# Side-chain swaps in a minibinder against a Paenibacillus RCK domain protein

The target was an RCK N-terminal domain-containing protein from Paenibacillus, and the sequence used may represent a single domain of it.

Target sequence: MEDDVILVIAPNEDGRKFVNQLIYNKKSFAVLTNSRTEELDYLEMGAKHVVRIDTYMTKKWIVPHVAVGRIYIFESSLNLSCRYLQICRPWTTREIYIITRYSSPRGVYRGMGADHVIYTKNGDVGFLLEK

Starting minibinder, 93 residues: GERALLEAYRRMFQFVYRLLLEMKRRGNLEMVKANLIFLRVIVKAGREERAGFEPGSPDKRELKRLLDRYERIIEREERAYRREVRADRRRRQ

Structure prediction before any mutation:
């Protein structure tokens, strides 16, 4: 039943490490980005599906023909992460995780629909894939 | 701490409101609506967060002023949004 695709927003090194874990574990995933540079970087790393959107202008970007599963948003800034959450919340009924190294307000993320806010000091959240 | 949370709310309001104003300028009514909803989420979360601030602290008072100011801004912008929706509908008839 787990035929859905993990979606990752990874505008930082912590996210990059997580994507490497997805590749190593042969998980079905896509990377969502608003940056051509990040798009090219993730394609070069070996991510097979990288989707670029304009986070300022629309919230209609969906990976075509793909049932979106769990979503992992690695925080680079509170505002950008919230924008991604706003765009992505309607795309899945599964859990949305925010991973952050900062003291960002949990209540805002949860109010926008995040299911979990993970505060990390070292950026390693590979344990999230063991489920 | 309290000061860091206050500054996080301040930055968040500033960014979302700037984006709202840009979408208004571009005529993107869908995004204006989306950012108004977002601003209301921030106010609601901020009021809940503020309840945990130390009674009498300057940051508690300042957060209240920030939330009150943005709630007034939201109400004004919601009225403007409704007027623009009506005007846009008339242009399409």
């Amino acid at each position: 039943m787990e035929d859905d695709v993990i979606l990752v927003i990874a505008p930082n090194e912590d996210g990059r490490k997580f994507v490497n874990q997805l590749i190593y574990n042969k998980k079905s995933f896509a990377v969502l980005t608003n940056s051509r540079t990040e798009e090219l970087d993730y394609l070069e790393m070996g991510a097979k599906h990288v989707v670029r959107i304009d986070t300022y202008m629309t919230k209609k970007w969906i990976v075509p023909h793909v049932a979106v599963g769990r979503i992992y948003i690695f925080e680079s800034s509170l505002n950008l992460s919230c924008r991604y959450l706003q765009i992505c919340r309607p795309w899945t009924t599964r859990e949305i995780y925010i991973i952050t190294r900062y003291s960002s307000p949990r209540g805002v993320y949860r109010g926008m629909g995040a299911d979990h806010v993970i505060y990390t000091k070292n950026g390693d959240v590979g344990f999230l894939l063991e489920k | 701490g309290e000061r860091a949370l206050l500054e996080a709310y301040r930055r968040m309001f500033q960014f979302v409101y700037r984006l709202l104003l840009e979408m208004k300028r571009r005529g993107n009514l869908e995004m204006v609506k989306a950012n108004l909803i977002f601003l209301r989420v921030i106010v609601k979360a901020g009021r809940e967060e503020r309840a945990g601030f130390e009674p009498g602290s300057p940051d508690k008072r300042e957060l209240k002023r920030l939330l009150d100011r943005y709630e007034r801004i939201i109400e004004r912008e919601e009225r403007a949004y409704r007027r623009e929706v009506r005007a846009d509908r008339r242009r399409r008839q």

The site considered on the target comprised two helical stretches, one bearing L78, N79, C82, R83 and Q86 and the other G107, V108, G111 and M112, together with loop residues T55 to T58, S77 and P105.

Nothing was measured in the laboratory: all structures and binding outcomes were computed predictions. Each trial made one swap in the working design, meaning the best binder obtained up to that point.

## The binder's first and second helices

Trial 1 made the swap V41M in the binder's second helix, and predicted affinity decreased. Methionine replaced a short, branched side chain with a longer, flexible one. Neither the starting design nor the variant could be placed reliably on the target, so no contact could account for the decrease.

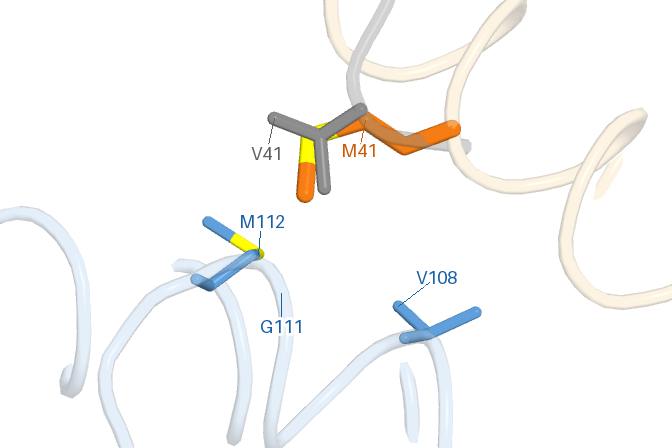
Close-up of V41M with target V108, G111 and M112, showing the old side chain in gray, the new one in orange and target residues in blue. Each close-up shows one of several predicted models, with close polar atoms joined by dashes; the text counts only contacts that most of the models share.

In trial 2, A45V, one turn further along that helix, gave a poorer predicted binder. Valine is bulkier than alanine and less favorable in a helix. Either property might have mattered, but the binding geometry remained uncertain.

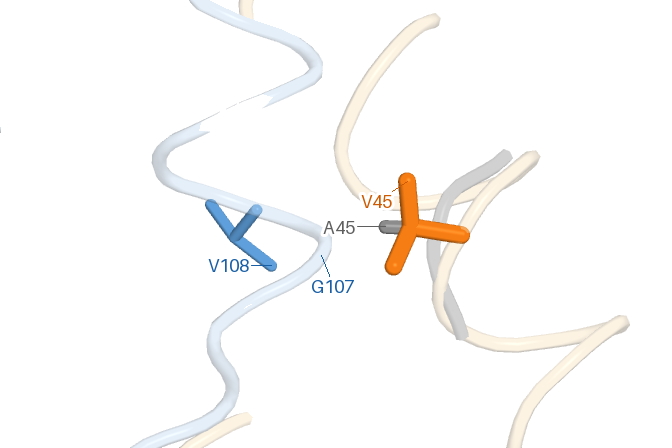
The binder swap A45V beside target G107 and V108.

Trial 3 introduced V16Q into the first helix and lowered predicted affinity. A hydrophobic side chain became a longer, polar amide, though without a dependable model of the complex the cause could not be traced.

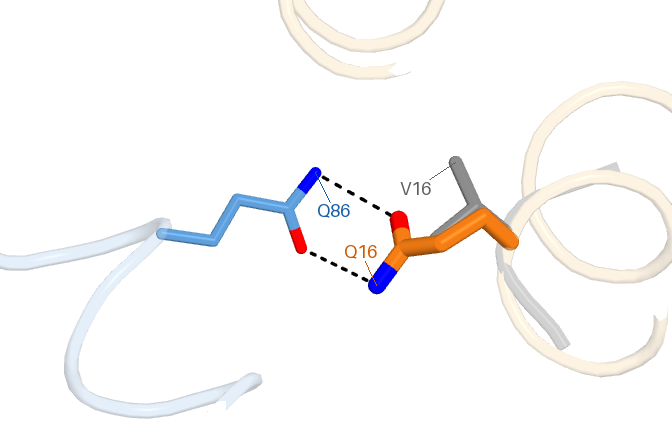
V16Q near target Q86, with the old binder superimposed on the new pose.

R11D, also in the first helix, left predicted affinity essentially unchanged in trial 4. Reversing the charge from positive to negative did not settle how the binder sat on the target, and R11 was retained.

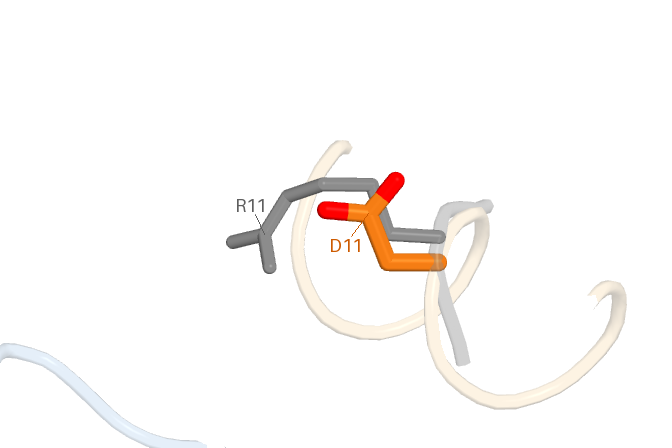
The binder swap R11D, with no target residue near enough to be drawn.

With M31D in the second helix, trial 5 produced a poorer predicted binder. Aspartate offers less nonpolar surface than methionine and is costly to bury, but no trustworthy contacts were available to test that explanation.

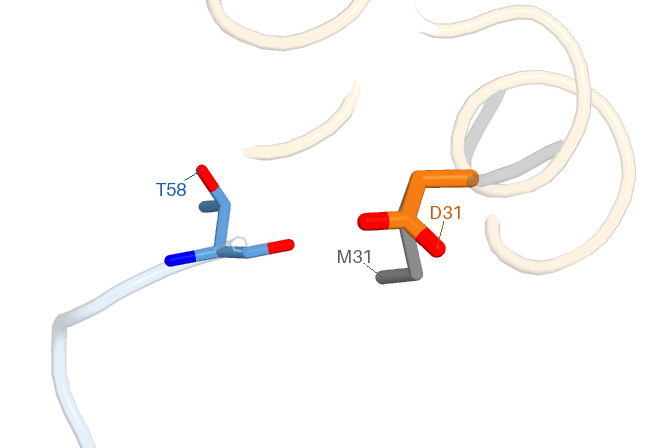
M31D near target T58, with the old binder superimposed on the new pose.

## Binder positions around target N79 to Q86

Trial 6 tested A34Y in the second helix, and predicted affinity stayed about level. Adding a large, hydroxyl-bearing ring left the binder's placement unresolved. The starting sequence therefore remained the working design.

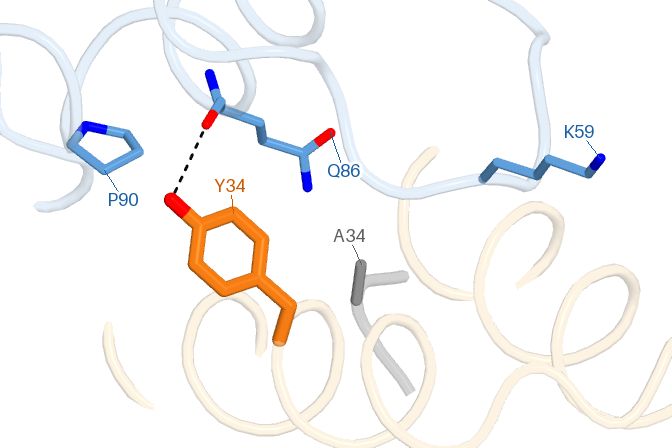
The binder swap A34Y with target K59, Q86 and P90.

Trial 7 tested A34F at the same position, and predicted affinity increased. The binder now adopted a well-defined position, with F34 lying against target C82, R83, Q86 and M112. The ring plausibly covered the sulfur-containing residues and the aliphatic stems of the polar ones. Since tyrosine had brought no such gain, its hydroxyl may have been hard to accommodate there. A34F was carried forward.

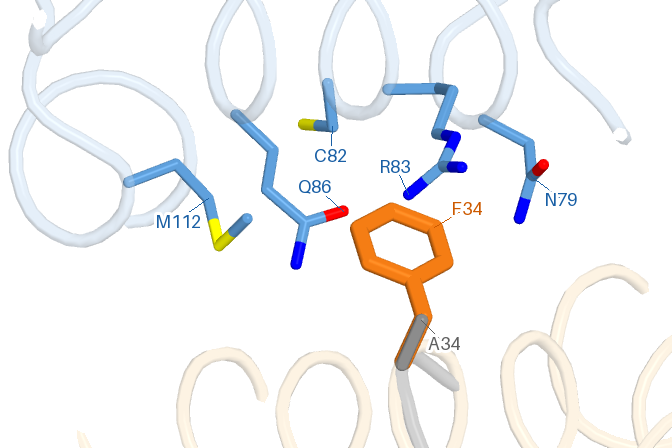
A34F with target N79, C82, R83, Q86 and M112, the old binder superimposed on the new pose.

In trial 8, F38V, a turn along the second helix, yielded a much better predicted binder. F38 had rested on target L78, N79, C82 and V108, whereas V38 only grazed C82. Elsewhere, binder L19 gained contact with target N79, binder N28 lost its hydrogen bond to the target Y56 backbone, and F34 lost contact with target M112. These changes, mostly losses, did not explain so large a gain, although the bulky ring may have hindered seating of the helix. V38 joined F34 in the working design.

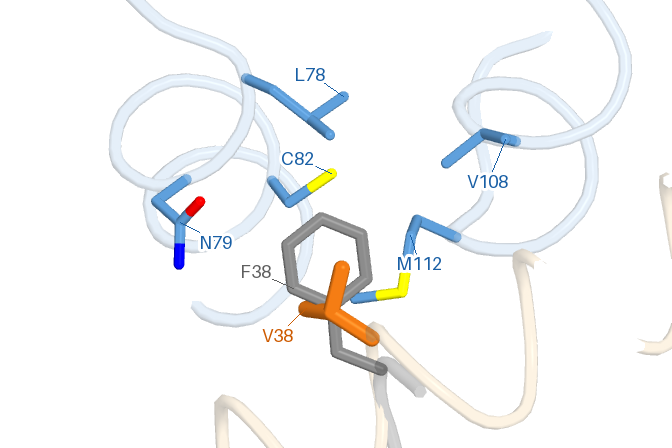
The binder swap F38V among target L78, N79, C82, V108 and M112.

Trial 9 placed L19G in the first helix and raised predicted affinity. Leucine had leaned on target N79, while glycine made no persistent contact. Removing a hydrophobic group from beside a polar amide might have eased crowding, but glycine usually destabilizes helices, and the contacts gave no clear reason for the gain. The swap was kept.

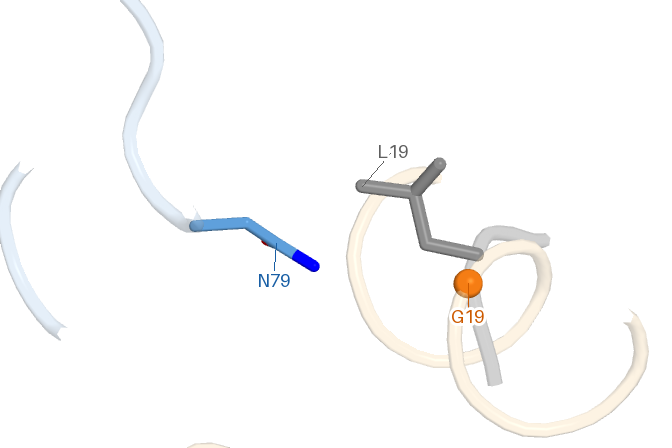
The binder swap L19G beside target N79.

F34R, in trial 10, caused a large decrease in predicted affinity. In the working design, the ring contacted target N79, C82, R83 and Q86; with arginine, the binder could no longer be positioned reliably. Loss of the flat nonpolar surface and a new positive charge near target R83 were both possible causes.

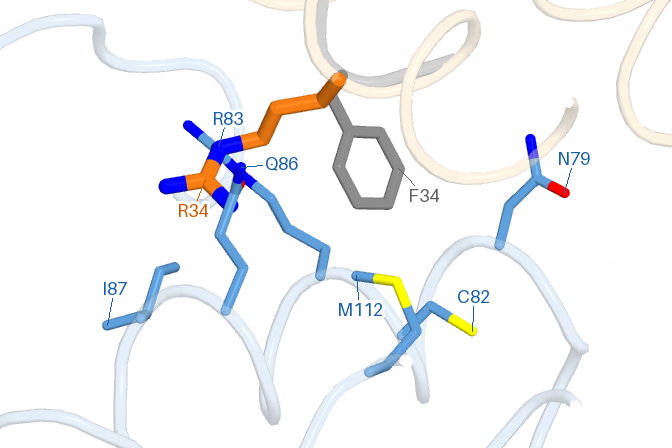
F34R with target N79, C82, R83, Q86, I87 and M112, the variant superimposed on the earlier design's pose.

## The target loop at P105

Trial 11 put A8K in the first helix, with little effect on predicted affinity. Alanine had sat against target P105, whereas lysine only brushed target S103. The position seemed to tolerate a long, charged side chain without benefiting from it, and A8 stayed.

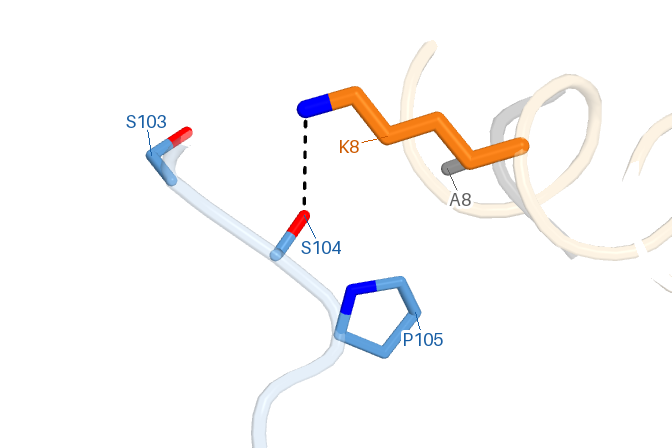
The binder swap A8K with target S103, S104 and P105.

## The target surface around C82

In trial 12, the reversion F34A gave a far poorer predicted binder. The ring's packing against target N79, C82, R83 and Q86 gave way to a hydrogen bond from the A34 backbone to Q86, and binder F15 lost contact with target S77. That bond apparently could not compensate for the surface a methyl group left uncovered.

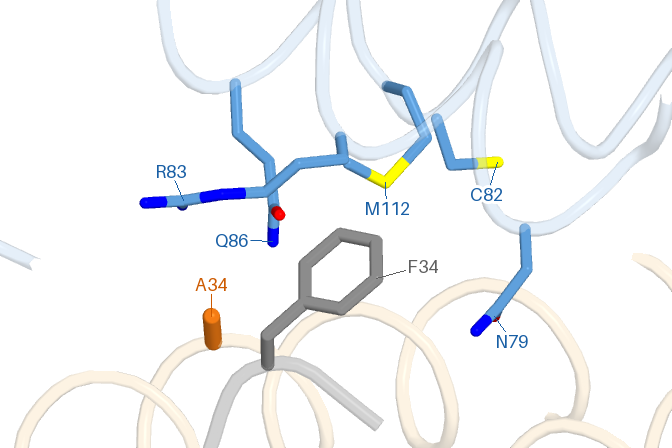
The binder swap F34A with target N79, C82, R83, Q86 and M112.

Trial 13 substituted methionine, F34M, and predicted affinity fell sharply. Of the ring's target partners, M34 retained only R83, while binder Y9 lost contact with target P105. Hydrophobicity alone thus seemed insufficient, perhaps because a flexible chain could not reproduce a broad, rigid face.

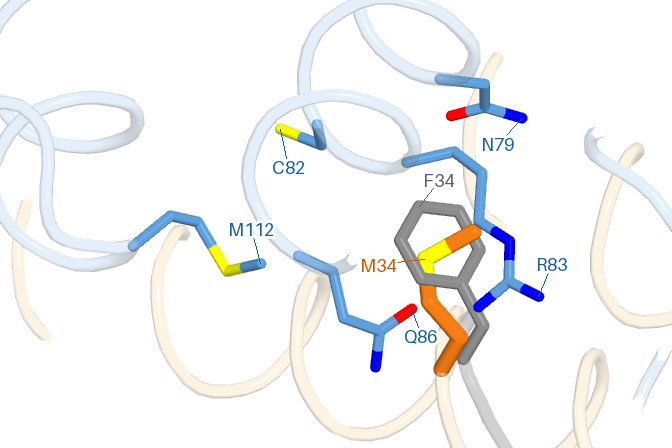
The binder swap F34M beside target N79, C82, R83, Q86 and M112.

V38I, in the second helix, made the trial 14 variant a much poorer predicted binder. In the working design, V38 by then contacted target C82 and M112. Isoleucine kept only C82, although binder V16 gained contact with target L78. Isoleucine is just one methylene larger than valine, so this result and the earlier one for phenylalanine suggested a tight size limit at position 38.

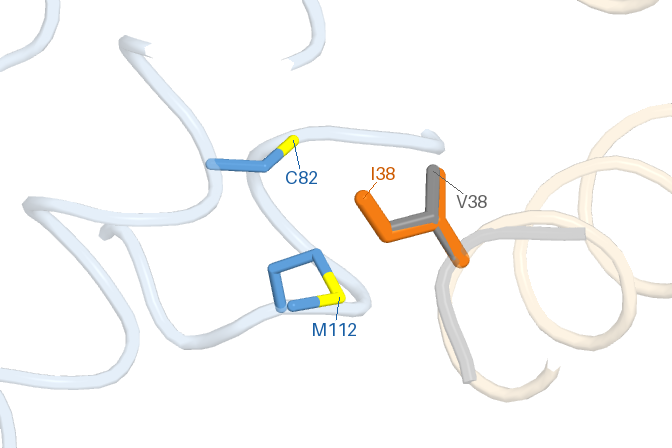
The binder swap V38I with target C82 and M112.

Trial 15 examined F34D, which greatly decreased predicted affinity. The defined arrangement around target N79, C82, R83 and Q86 was replaced by an uncertain one. Aspartate could in principle pair with R83, but a short, strongly hydrated carboxylate was probably a poor substitute for the ring. The working design kept F34 and V38.

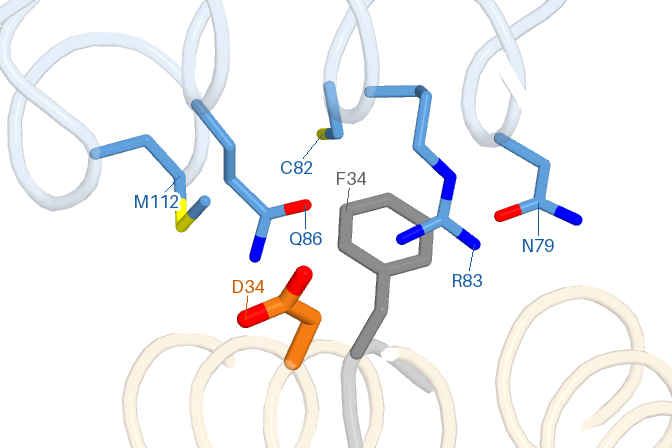
The binder swap F34D among target N79, C82, R83, Q86 and M112.

## Target S77 to Q86 and the P105 loop

Trial 16 brought F15E into the first helix and gave a better predicted binder. Phenylalanine had lain against target S77 and N79, whereas glutamate formed hydrogen bonds to the backbone of L78 and N79. Those residues began a target helix, where backbone NH groups typically lack partners and a negative charge is favorable. E15 therefore probably capped the helix, and it entered the working design.

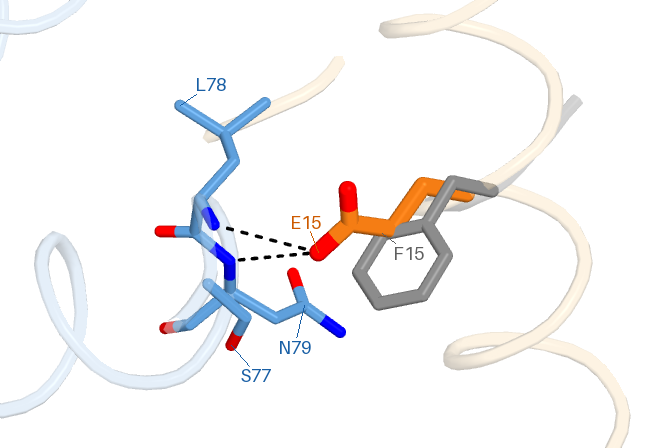
The binder swap F15E with target S77, L78 and N79.

With F34L in trial 17, predicted affinity dropped steeply. F34 at this stage contacted target C82, R83 and Q86; leucine kept R83 and Q86 but missed C82. Methionine had missed it too, suggesting that the ring's reach and flat shape mattered. F34 was retained.

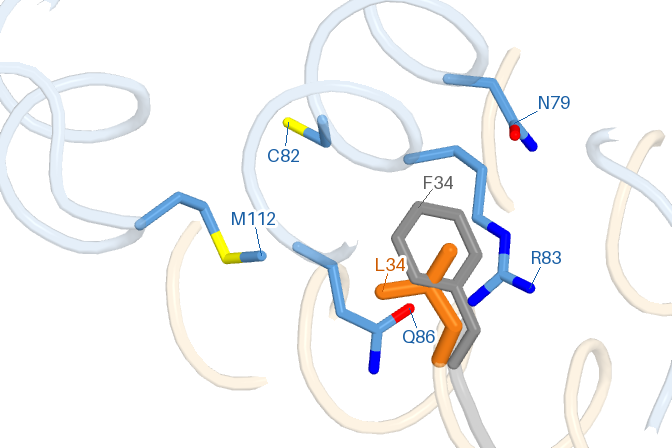
The binder swap F34L with target N79, C82, R83, Q86 and M112.

In trial 18, Y9H in the first helix produced a comparable predicted binder. Tyrosine had rested on target P105, and histidine made no lasting contact, implying that this interaction contributed little. The swap was not adopted.

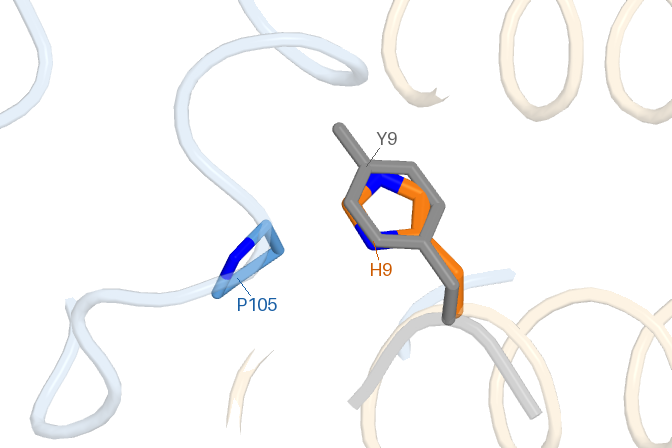
The binder swap Y9H beside target P105.

## The interface as a whole

The best design was that of trial 16, carrying F15E+L19G+A34F+F38V. It was a far better predicted binder than the start, and its interface was modelled with confidence.

Final sequence: GERALLEAYRRMFQEVYRGLLEMKRRGNLEMVKFNLIVLRVIVKAGREERAGFEPGSPDKRELKRLLDRYERIIEREERAYRREVRADRRRRQ

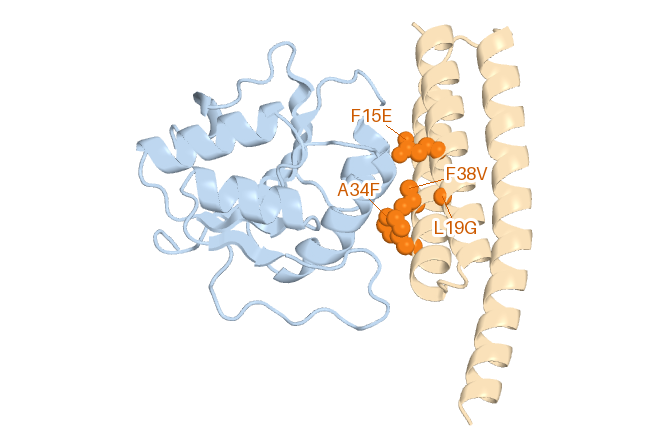
The whole final complex, with the target in pale blue, the binder in pale orange and side chains that differ from the start as orange spheres.

In the binder's first helix, A8 and Y9 lay against target P105, M12 met L78, P105 and V108, and E15 bonded to the backbone of L78 and N79. Binder M23 and M31 contacted target Y56, whose backbone was hydrogen-bonded to binder N28. In the second helix, E30 formed a salt bridge with target R83 and N35 a hydrogen bond with target N79. Binder V41, I42 and A45 together covered the target patch of G107, V108, G111 and M112.

The predictions most strongly favored phenylalanine at binder position 34, against target C82, R83 and Q86, and a compact valine at 38, against C82 and M112. They also favored glutamate at 15, accepting hydrogen bonds at the start of the target helix, and glycine over leucine at 19. Positions 8 and 9 tolerated the swaps tried.

The choices to avoid, according to the predictions, were small, aliphatic or charged residues at 34, where even tyrosine gave no benefit, and the larger isoleucine or phenylalanine at 38. V16Q, M31D, V41M and A45V were also disfavored, although they were tested only before the binder had a defined position on the target.